# Nanobody replacements against a thioredoxin-like fold protein

The target is a thioredoxin-like fold domain-containing protein from unclassified Candidatus Peregrinibacteria.

Target sequence, possibly one domain of the protein: MTTFEVISADCPLCRTTLKTLRSAIEKRGCGCKVVEHRCQGDECCEPAKSHDVKAVPTVIRDGKTVHVGKLTQQEAEALLPSR

Starting nanobody, numbered sequentially along the chain: QVQLVESGGGLVQAGGSLRLSCAASGRTDDIYNMGWFRQAPGKEREIVGAIWTYSGRTYYADSVRGRVTISRDYAQNTVYLQMNSLKPEDTAVYYCAASDGYLLGGGLDSRYFKYWGQGTQVTVSS

Predicted starting complex, target first:
Amino acid sequence: MTTFEVISADCPLCRTTLKTLRSAIEKRGCGCKVVEHRCQGDECCEPAKSHDVKAVPTVIRDGKTVHVGKLTQQEAEALLPSR
Amino acid sequence: QVQLVESGGGLVQAGGSLRLSCAASGRTDDIYNMGWFRQAPGKEREIVGAIWTYSGRTYYADSVRGRVTISRDYAQNTVYLQMNSLKPEDTAVYYCAASDGYLLGGGLDSRYFKYWGQGTQVTVSS
């Protein structure tokens, strides 16, 4: 089972990225999990510190950073596991 | 692409005030942080302060805290740096910068700003 962790803050770009990733997962039907770690305000949260995250959104797949910043639909689909 | 143009630099006496402006144009809807950096001759570029465009929160470096204010005109996509009680040590080229990522506190670093103006000279005489 593939797990995505998204490091986020309260910002429109983070909400769009989560929506885009979840949409790609739904279309693929992969059963992938998405866990959001929302930092309070603009301060680093513990998940951001443990992965040395300096900018959000950051997408982590199975413990490894796979994308930073704006995520397009095509990029999200490319992050999903093979069928 | 985003283009940034600074203005308002010049010569000012110590103790004086100066307001710098940074006008942003282009695809500005993707800009989540704007900031001001400065570089004195022979020194590395350092942050002066930044604003999170979504929340309006600001950050100021310790060297200028209490003497500068960053504000934003949302209608004109312009960010201002109001500098008061200027010292000769504030002499530098001041740069406006912008990021299309939402920066955490540890990311207020020149490496995470994608767009840069050409800079405006501020000279503070004693």

Every structure and every effect on binding described here is computed, not measured.

## CDR3 beside target Val56 and Lys54

The first mutant carries p.Tyr102His in the binder's CDR3, and it comes out ahead in the prediction, becoming the best design so far. Tyrosine packs against target Cys11, Asp42 and Val56, hydrogen-bonds to Asp42, and pairs its backbone with that of Val56. Histidine keeps all of this except the packing against Asp42. The smaller polar ring may simply fit more comfortably beside that carboxylate.

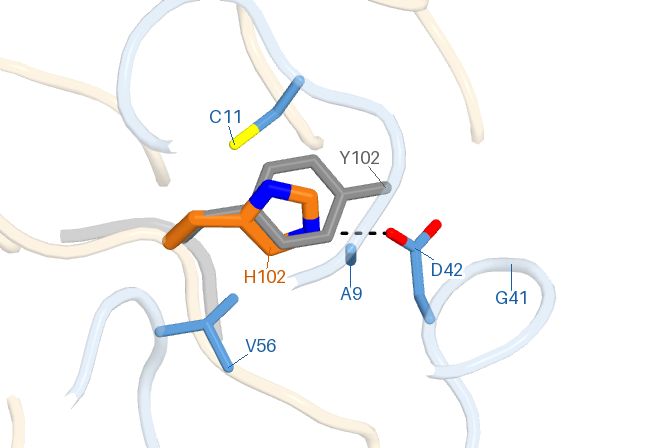
The site of p.Tyr102His, with the old side chain in gray, the new one in orange, and target Ala9, Cys11, Gly41, Asp42 and Val56 in blue. Dashes in these pictures mark polar contacts in a single prediction; a bond that most other predictions lack is treated as absent in the text.

At the same position, p.His102Ala is predicted to weaken binding greatly, so histidine stays. The mutant cannot be placed reliably on the target. Alanine could in principle keep the backbone hydrogen bond to target Val56, which suggests that the ring's packing and polar contact, available with both tyrosine and histidine, help anchor the loop.

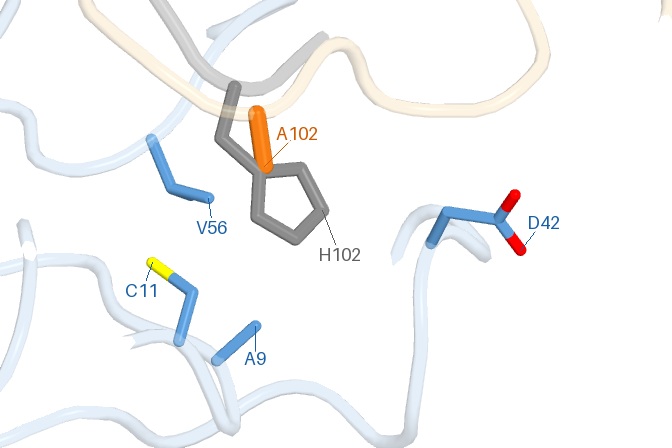
Binder p.His102Ala beside target Ala9, Cys11, Asp42 and Val56.

Further along CDR3, p.Gly107Glu falls behind in the prediction and is dropped. The glycine only grazes target Lys54. A glutamate might seem a natural partner for that lysine, but no trustworthy binding arrangement emerges. Perhaps the loop needs glycine's small size or backbone freedom here.

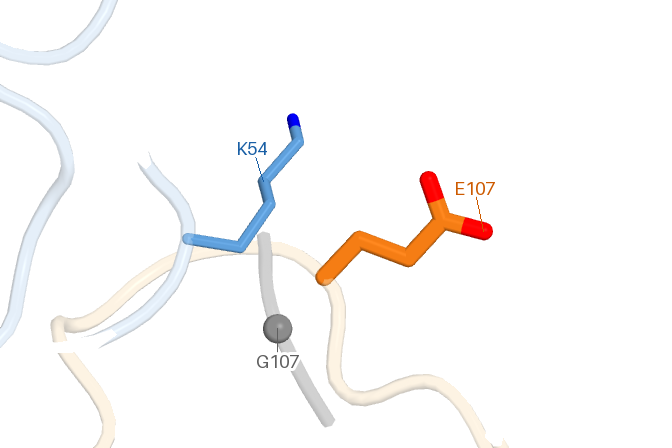
Binder p.Gly107Glu, laid onto the earlier design's pose, near target Lys54.

## CDR3 along target Asp42 to Cys44

Together, p.Gly105Ser and p.Gly106Ser are predicted to strengthen binding, and both are carried forward. Binder Ser105 retains the glycine's backbone hydrogen bond with target Asp42 and adds a hydrogen bond to target Glu43. Binder position 106 goes from brushing target Cys44 and Lys54 to resting against Cys44. Either gain could matter, as could a less flexible loop, and this mutant does not separate them.

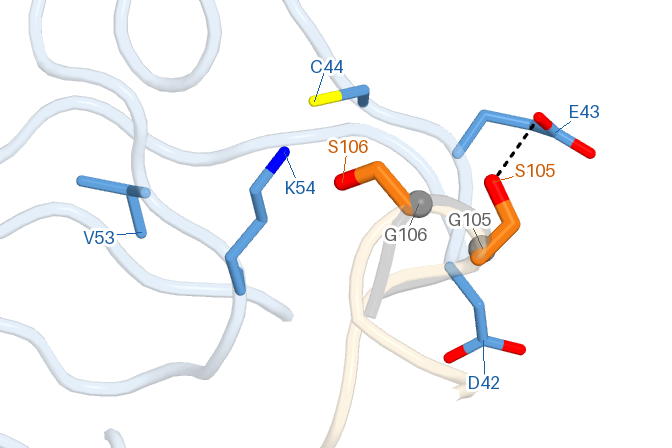
Binder p.Gly105Ser and p.Gly106Ser with target Asp42, Glu43, Cys44, Val53 and Lys54.

With p.Ser106Pro, predicted binding is about the same, and the best design so far keeps its serine. Proline trades the packing on target Cys44 for glancing contact with Cys44 and Lys54. Meanwhile, binder Leu104 reaches target Glu43, and binder Ser105 gains hydrogen bonds to the backbones of target Asp42 and Cys44. The gains and the loss appear to cancel.

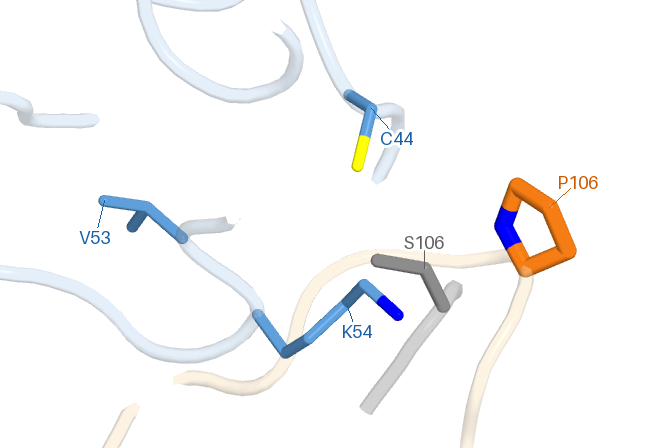
Binder p.Ser106Pro next to target Cys44, Val53 and Lys54.

## The flanking loops and the middle of CDR3

Pairing p.Arg27Ser in CDR1 with p.Trp52Phe in CDR2 is predicted to weaken binding, and neither is kept. Serine removes a positive charge near target Lys70, which should ease repulsion, but it makes no lasting contact itself. Phenylalanine lies against target Asp42 as tryptophan does. The smaller ring may support the interface less well, though the contacts do not show which replacement is responsible.

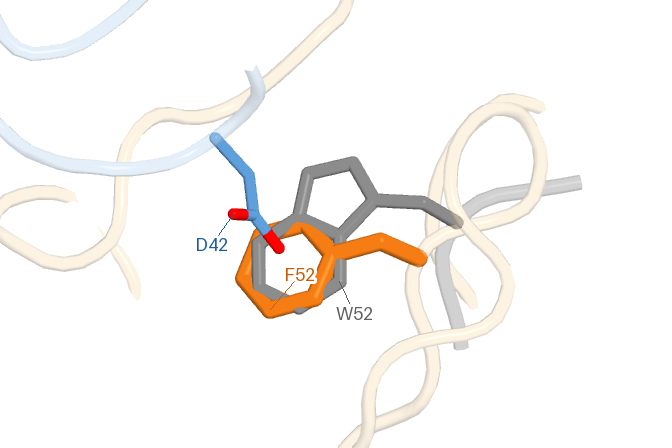
Binder p.Trp52Phe beside target Asp42.

The p.Leu104Tyr mutant comes out far behind in the prediction and is set aside. Binder Leu104 nestles among target Asp42, Cys44, Val53, Lys54 and Val56, with its backbone hydrogen-bonded to that of Lys54. With tyrosine, there is no dependable model of the complex. The likely reading is that this hollow suits a branched aliphatic side chain and cannot take a longer, rigid ring with a hydroxyl.

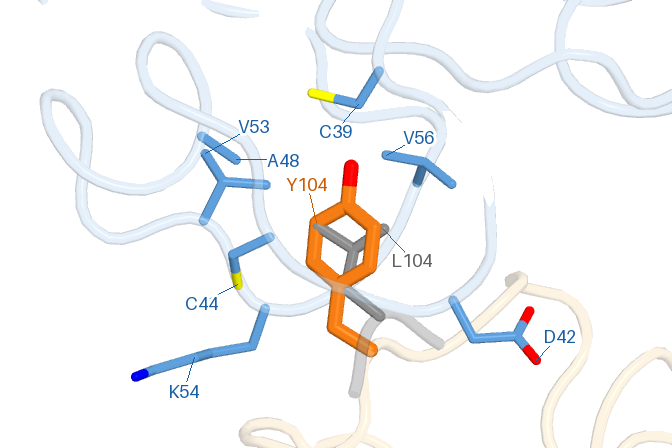
Binder p.Leu104Tyr among target Cys39, Asp42, Cys44, Ala48, Val53, Lys54 and Val56.

Combining p.Tyr54Ala with p.Tyr112Phe weakens predicted binding, so this pair is not adopted. In CDR2, binder Tyr54 leans on target Pro12, whereas alanine holds no steady contact. In CDR3, phenylalanine preserves the packing of binder Tyr112 on target Lys54. Aromatic rings stack well against proline, making that loss the more obvious suspect, although neither replacement is tested alone.

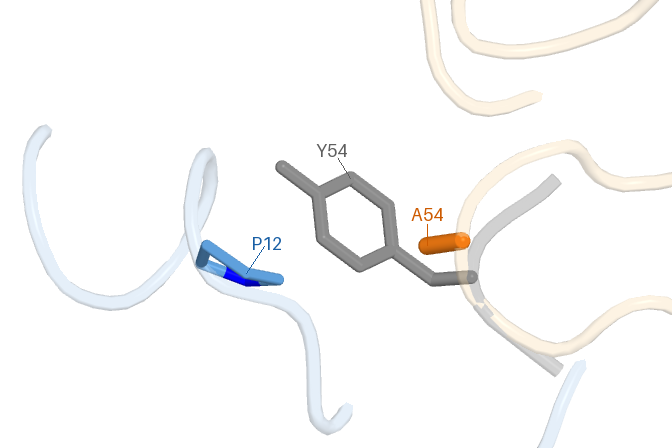
Binder p.Tyr54Ala next to target Pro12.

A mutant with p.Tyr32Leu and p.Ser106Val trails the best design so far in the prediction and is discarded. Leucine in CDR1 meets target Leu13 just as tyrosine does, while valine in CDR3 keeps the serine's contact with target Cys44 and adds Lys54. These contacts do not explain the decline.

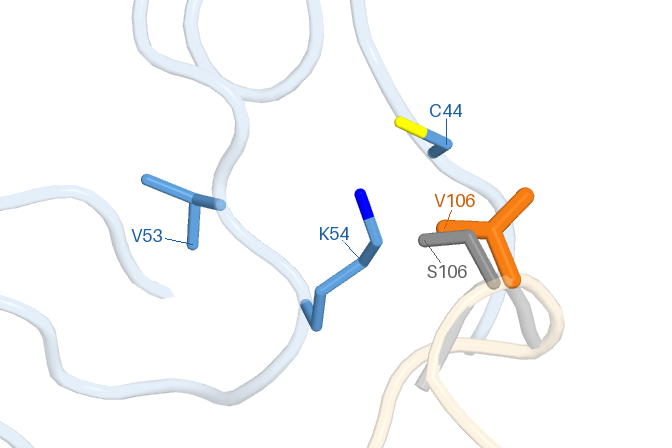
Binder p.Ser106Val with target Cys44, Val53 and Lys54.

Making p.Leu103Ile and p.Gly107Val together is predicted to weaken binding sharply, and both are left behind. Beforehand, binder Leu103 sits against target Ala55 and binder Gly107 skims target Lys54; afterwards, the nanobody's placement is uncertain. Both new side chains branch close to the backbone and could distort the loop. This agrees with the glutamate result at binder position 107, but the isoleucine may contribute too.

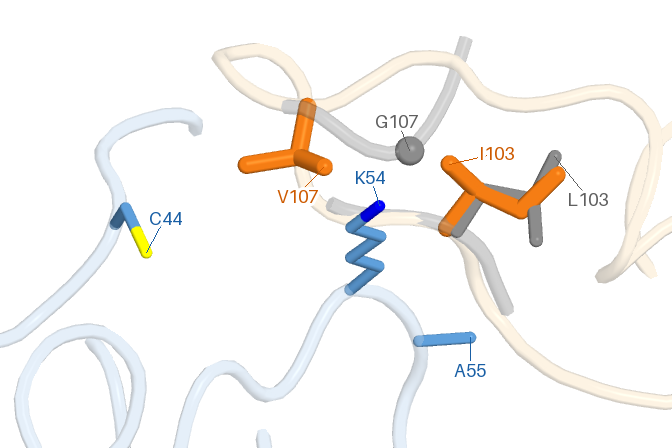
Binder p.Leu103Ile and p.Gly107Val near target Cys44, Lys54 and Ala55.

## Around target Val68 and Pro12

The CDR3 replacement p.Gly101Leu comes out ahead in the prediction and joins the best design so far. Glycine makes only faint contact with target Leu13 and Val56. Leucine extends to target Ala55 and Val68, so the benefit plausibly comes from covering nonpolar surface that glycine cannot reach.

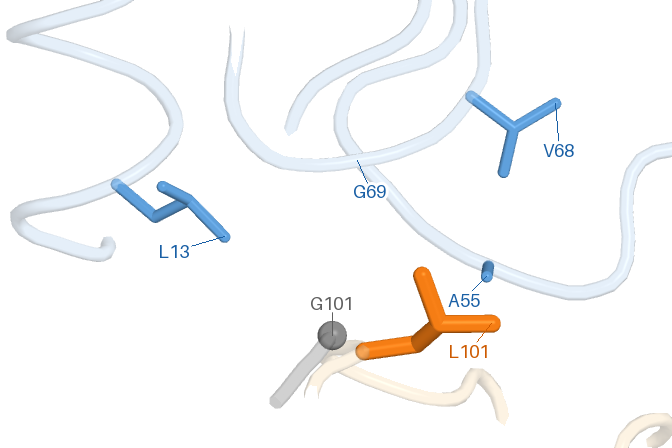
Binder p.Gly101Leu among target Leu13, Ala55, Val68 and Gly69.

In CDR2, p.Tyr54His leaves predicted binding essentially unchanged, and tyrosine is retained. Packing on target Pro12 gives way to light contact with target Asp10, Cys11, Pro12 and Asp42. Binder Leu101 also loses its packing on target Val68, and binder Leu104 on target Cys44. The spread of light contacts may compensate, but the contacts alone do not account for the even result.

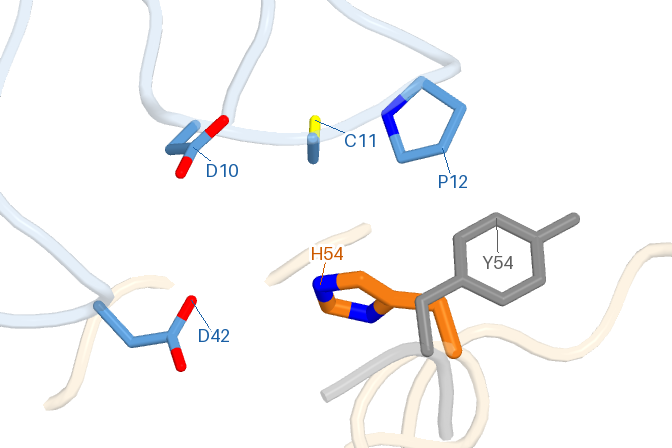
Binder p.Tyr54His beside target Asp10, Cys11, Pro12 and Asp42.

## CDR3 near target Cys44 and Ala55

The reversion p.Ser105Gly comes out level in the prediction, so serine remains. Its backbone hydrogen bond with target Asp42 fades to a light touch with glycine, and binder Leu101 no longer packs against target Val68. In this background, the serine seems dispensable despite that bond.

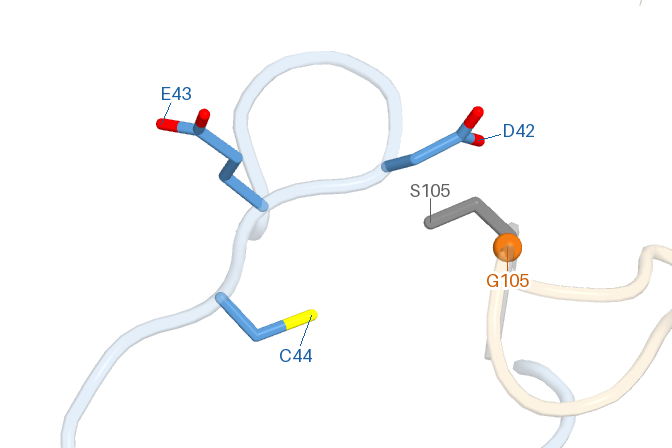
Binder p.Ser105Gly alongside target Asp42, Glu43 and Cys44.

Tried again, now with binder Leu101 present, p.Ser106Pro is predicted to strengthen binding and is kept. Here the serine only brushes target Cys44, Val53 and Lys54, and proline has no persistent target contact. The gains lie elsewhere: binder Ser55 hydrogen-bonds to target Asp42, binder His102 meets target Ala9, and binder Leu103 settles on target Ala55. Binder Leu104, however, gives up packing on target Asp42 and Val53.

Proline restricts the backbone and probably acts through loop shape. The only sequence difference from its earlier, neutral appearance is the leucine at binder position 101, so its value evidently depends on the rest of the loop.

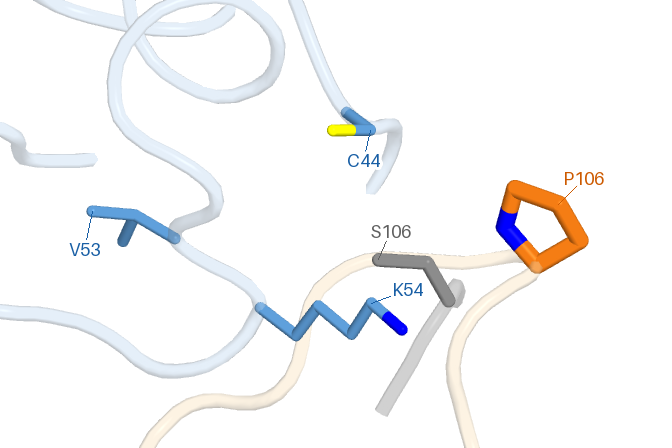
Binder p.Ser106Pro shown with target Cys44, Val53 and Lys54.

The p.Asp109Thr replacement makes no appreciable difference to predicted binding and is not taken up. Neither residue engages the target steadily, which fits a position outside the contact surface. Binder Leu104 loses its contact with target Cys39 at no evident cost.

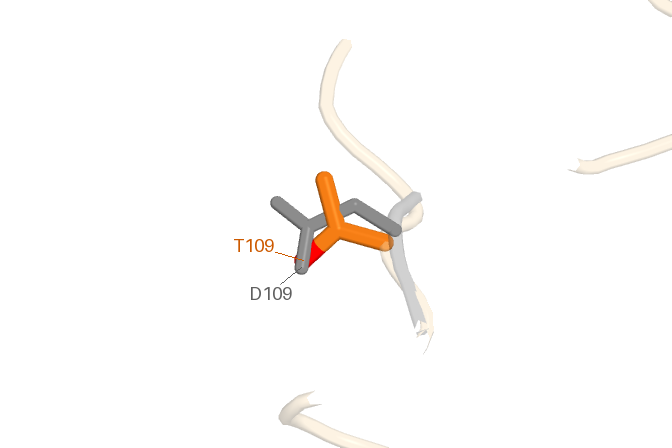
Binder p.Asp109Thr, with no target residue close enough to be drawn.

With p.Leu103Trp, the mutant lands behind in the prediction, and leucine stays. Tryptophan keeps the contact with target Ala55 and adds target Lys54. Elsewhere, binder Arg57 gains packing on target Glu43 but loses its salt bridge to target Asp42. Binder His102 leaves target Ala9, and binder Ser105 loses a hydrogen bond to the backbone of target Asp42. The bulky indole may gain its local contact by shifting the surrounding interface.

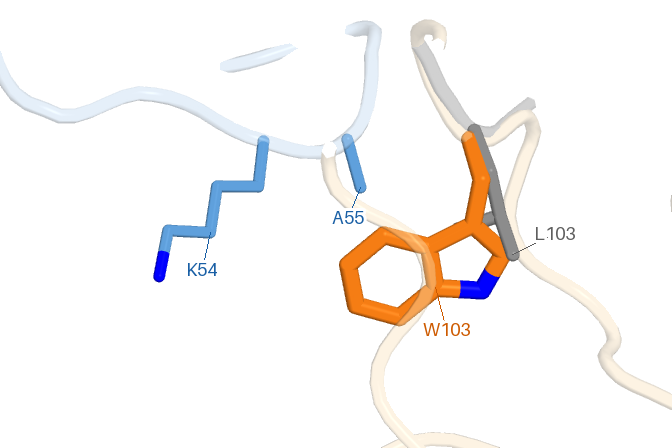
Binder p.Leu103Trp against target Lys54 and Ala55.

## The edges of the interface

The pair p.Asp30Ser and p.Tyr54Phe is predicted to weaken binding and is not carried forward. Serine in CDR1 abolishes the salt bridge from binder Asp30 to target Lys70, while phenylalanine still rests on target Pro12. Packing also disappears between binder His102 and target Ala9, and between binder Tyr112 and target Ala55. The missing charge pair is a plausible cause, but a role for the tyrosine hydroxyl cannot be excluded.

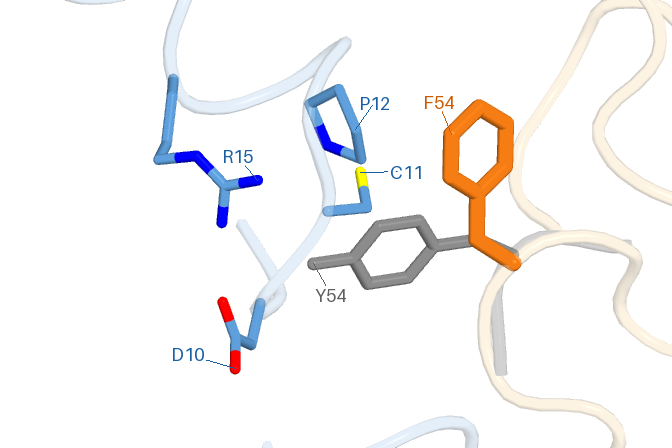
Binder p.Tyr54Phe near target Asp10, Cys11, Pro12 and Arg15.

The mutant combining p.Asn33Thr and p.Tyr112Leu moves ahead in the prediction, and both replacements are kept. Binder position 33, in CDR1, has no stable target contact before or after. Binder Tyr112 packs against target Lys54 and Ala55, whereas leucine merely grazes Lys54, and binder Ser55 loses its hydrogen bond to target Asp42. These losses do not explain an improvement; an indirect effect of either replacement on the loops is possible.

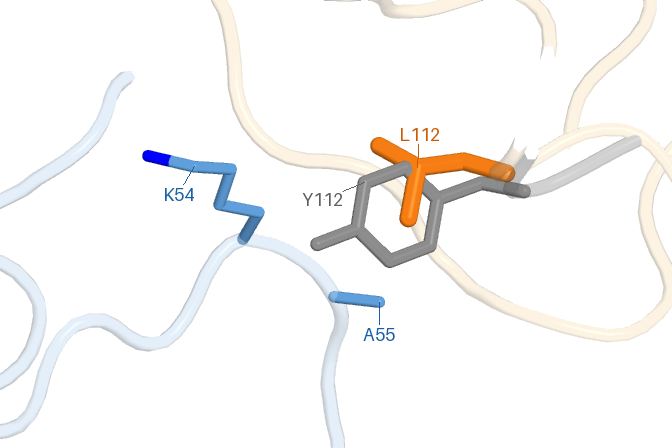
Binder p.Tyr112Leu beside target Lys54 and Ala55.

## The whole interface

The best design overall differs from the start by p.Asn33Thr, p.Gly101Leu, p.Tyr102His, p.Gly105Ser, p.Gly106Pro and p.Tyr112Leu. It comes out far ahead of the starting nanobody in the prediction, with a confidently modelled interface.

Final sequence: QVQLVESGGGLVQAGGSLRLSCAASGRTDDIYTMGWFRQAPGKEREIVGAIWTYSGRTYYADSVRGRVTISRDYAQNTVYLQMNSLKPEDTAVYYCAASDLHLLSPGLDSRLFKYWGQGTQVTVSS

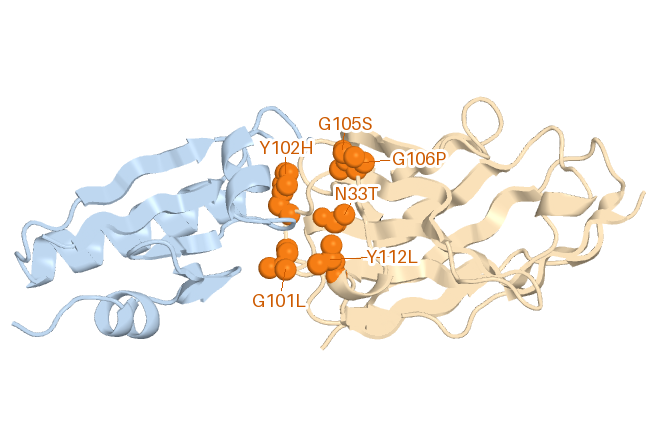
The whole final complex, with the target in pale blue, the binder in pale orange, and side chains that differ from the start as orange spheres.

The predictions favor a binder whose CDR3 positions 101 to 105 carry the interface, pairing backbone to backbone with target Val56, Lys54, Asp42 and Cys44. At binder position 101, they favor leucine reaching target Ala55 and Val68. At 102, they favor a compact ring against target Ala9, Cys11 and Val56, with histidine ahead of tyrosine and far ahead of alanine. Leucine suits both binder position 103, on target Ala55, and 104, among target Cys39, Glu43, Cys44, Lys54 and Val56. Serine or glycine serves at binder position 105, and proline helps at 106 once Leu101 is present.

Around this core, the favored design keeps binder Tyr32 on target Leu13, binder Tyr54 on target Pro12, and binder Trp52 and Arg57 on target Asp42, the arginine forming a salt bridge. Histidine is tolerated at binder position 54. The case for keeping binder Asp30, Tyr32 and Trp52, or adopting Thr33 and Leu112, rests on paired replacements and is less certain.

The predictions argue against removing the ring at binder position 102, putting bulky aromatics at 103 or 104, and replacing Gly107 with glutamate or, at least alongside Ile103, with valine. They appear to reward side chains that fit the bound shape of CDR3 more than side chains that simply add contact.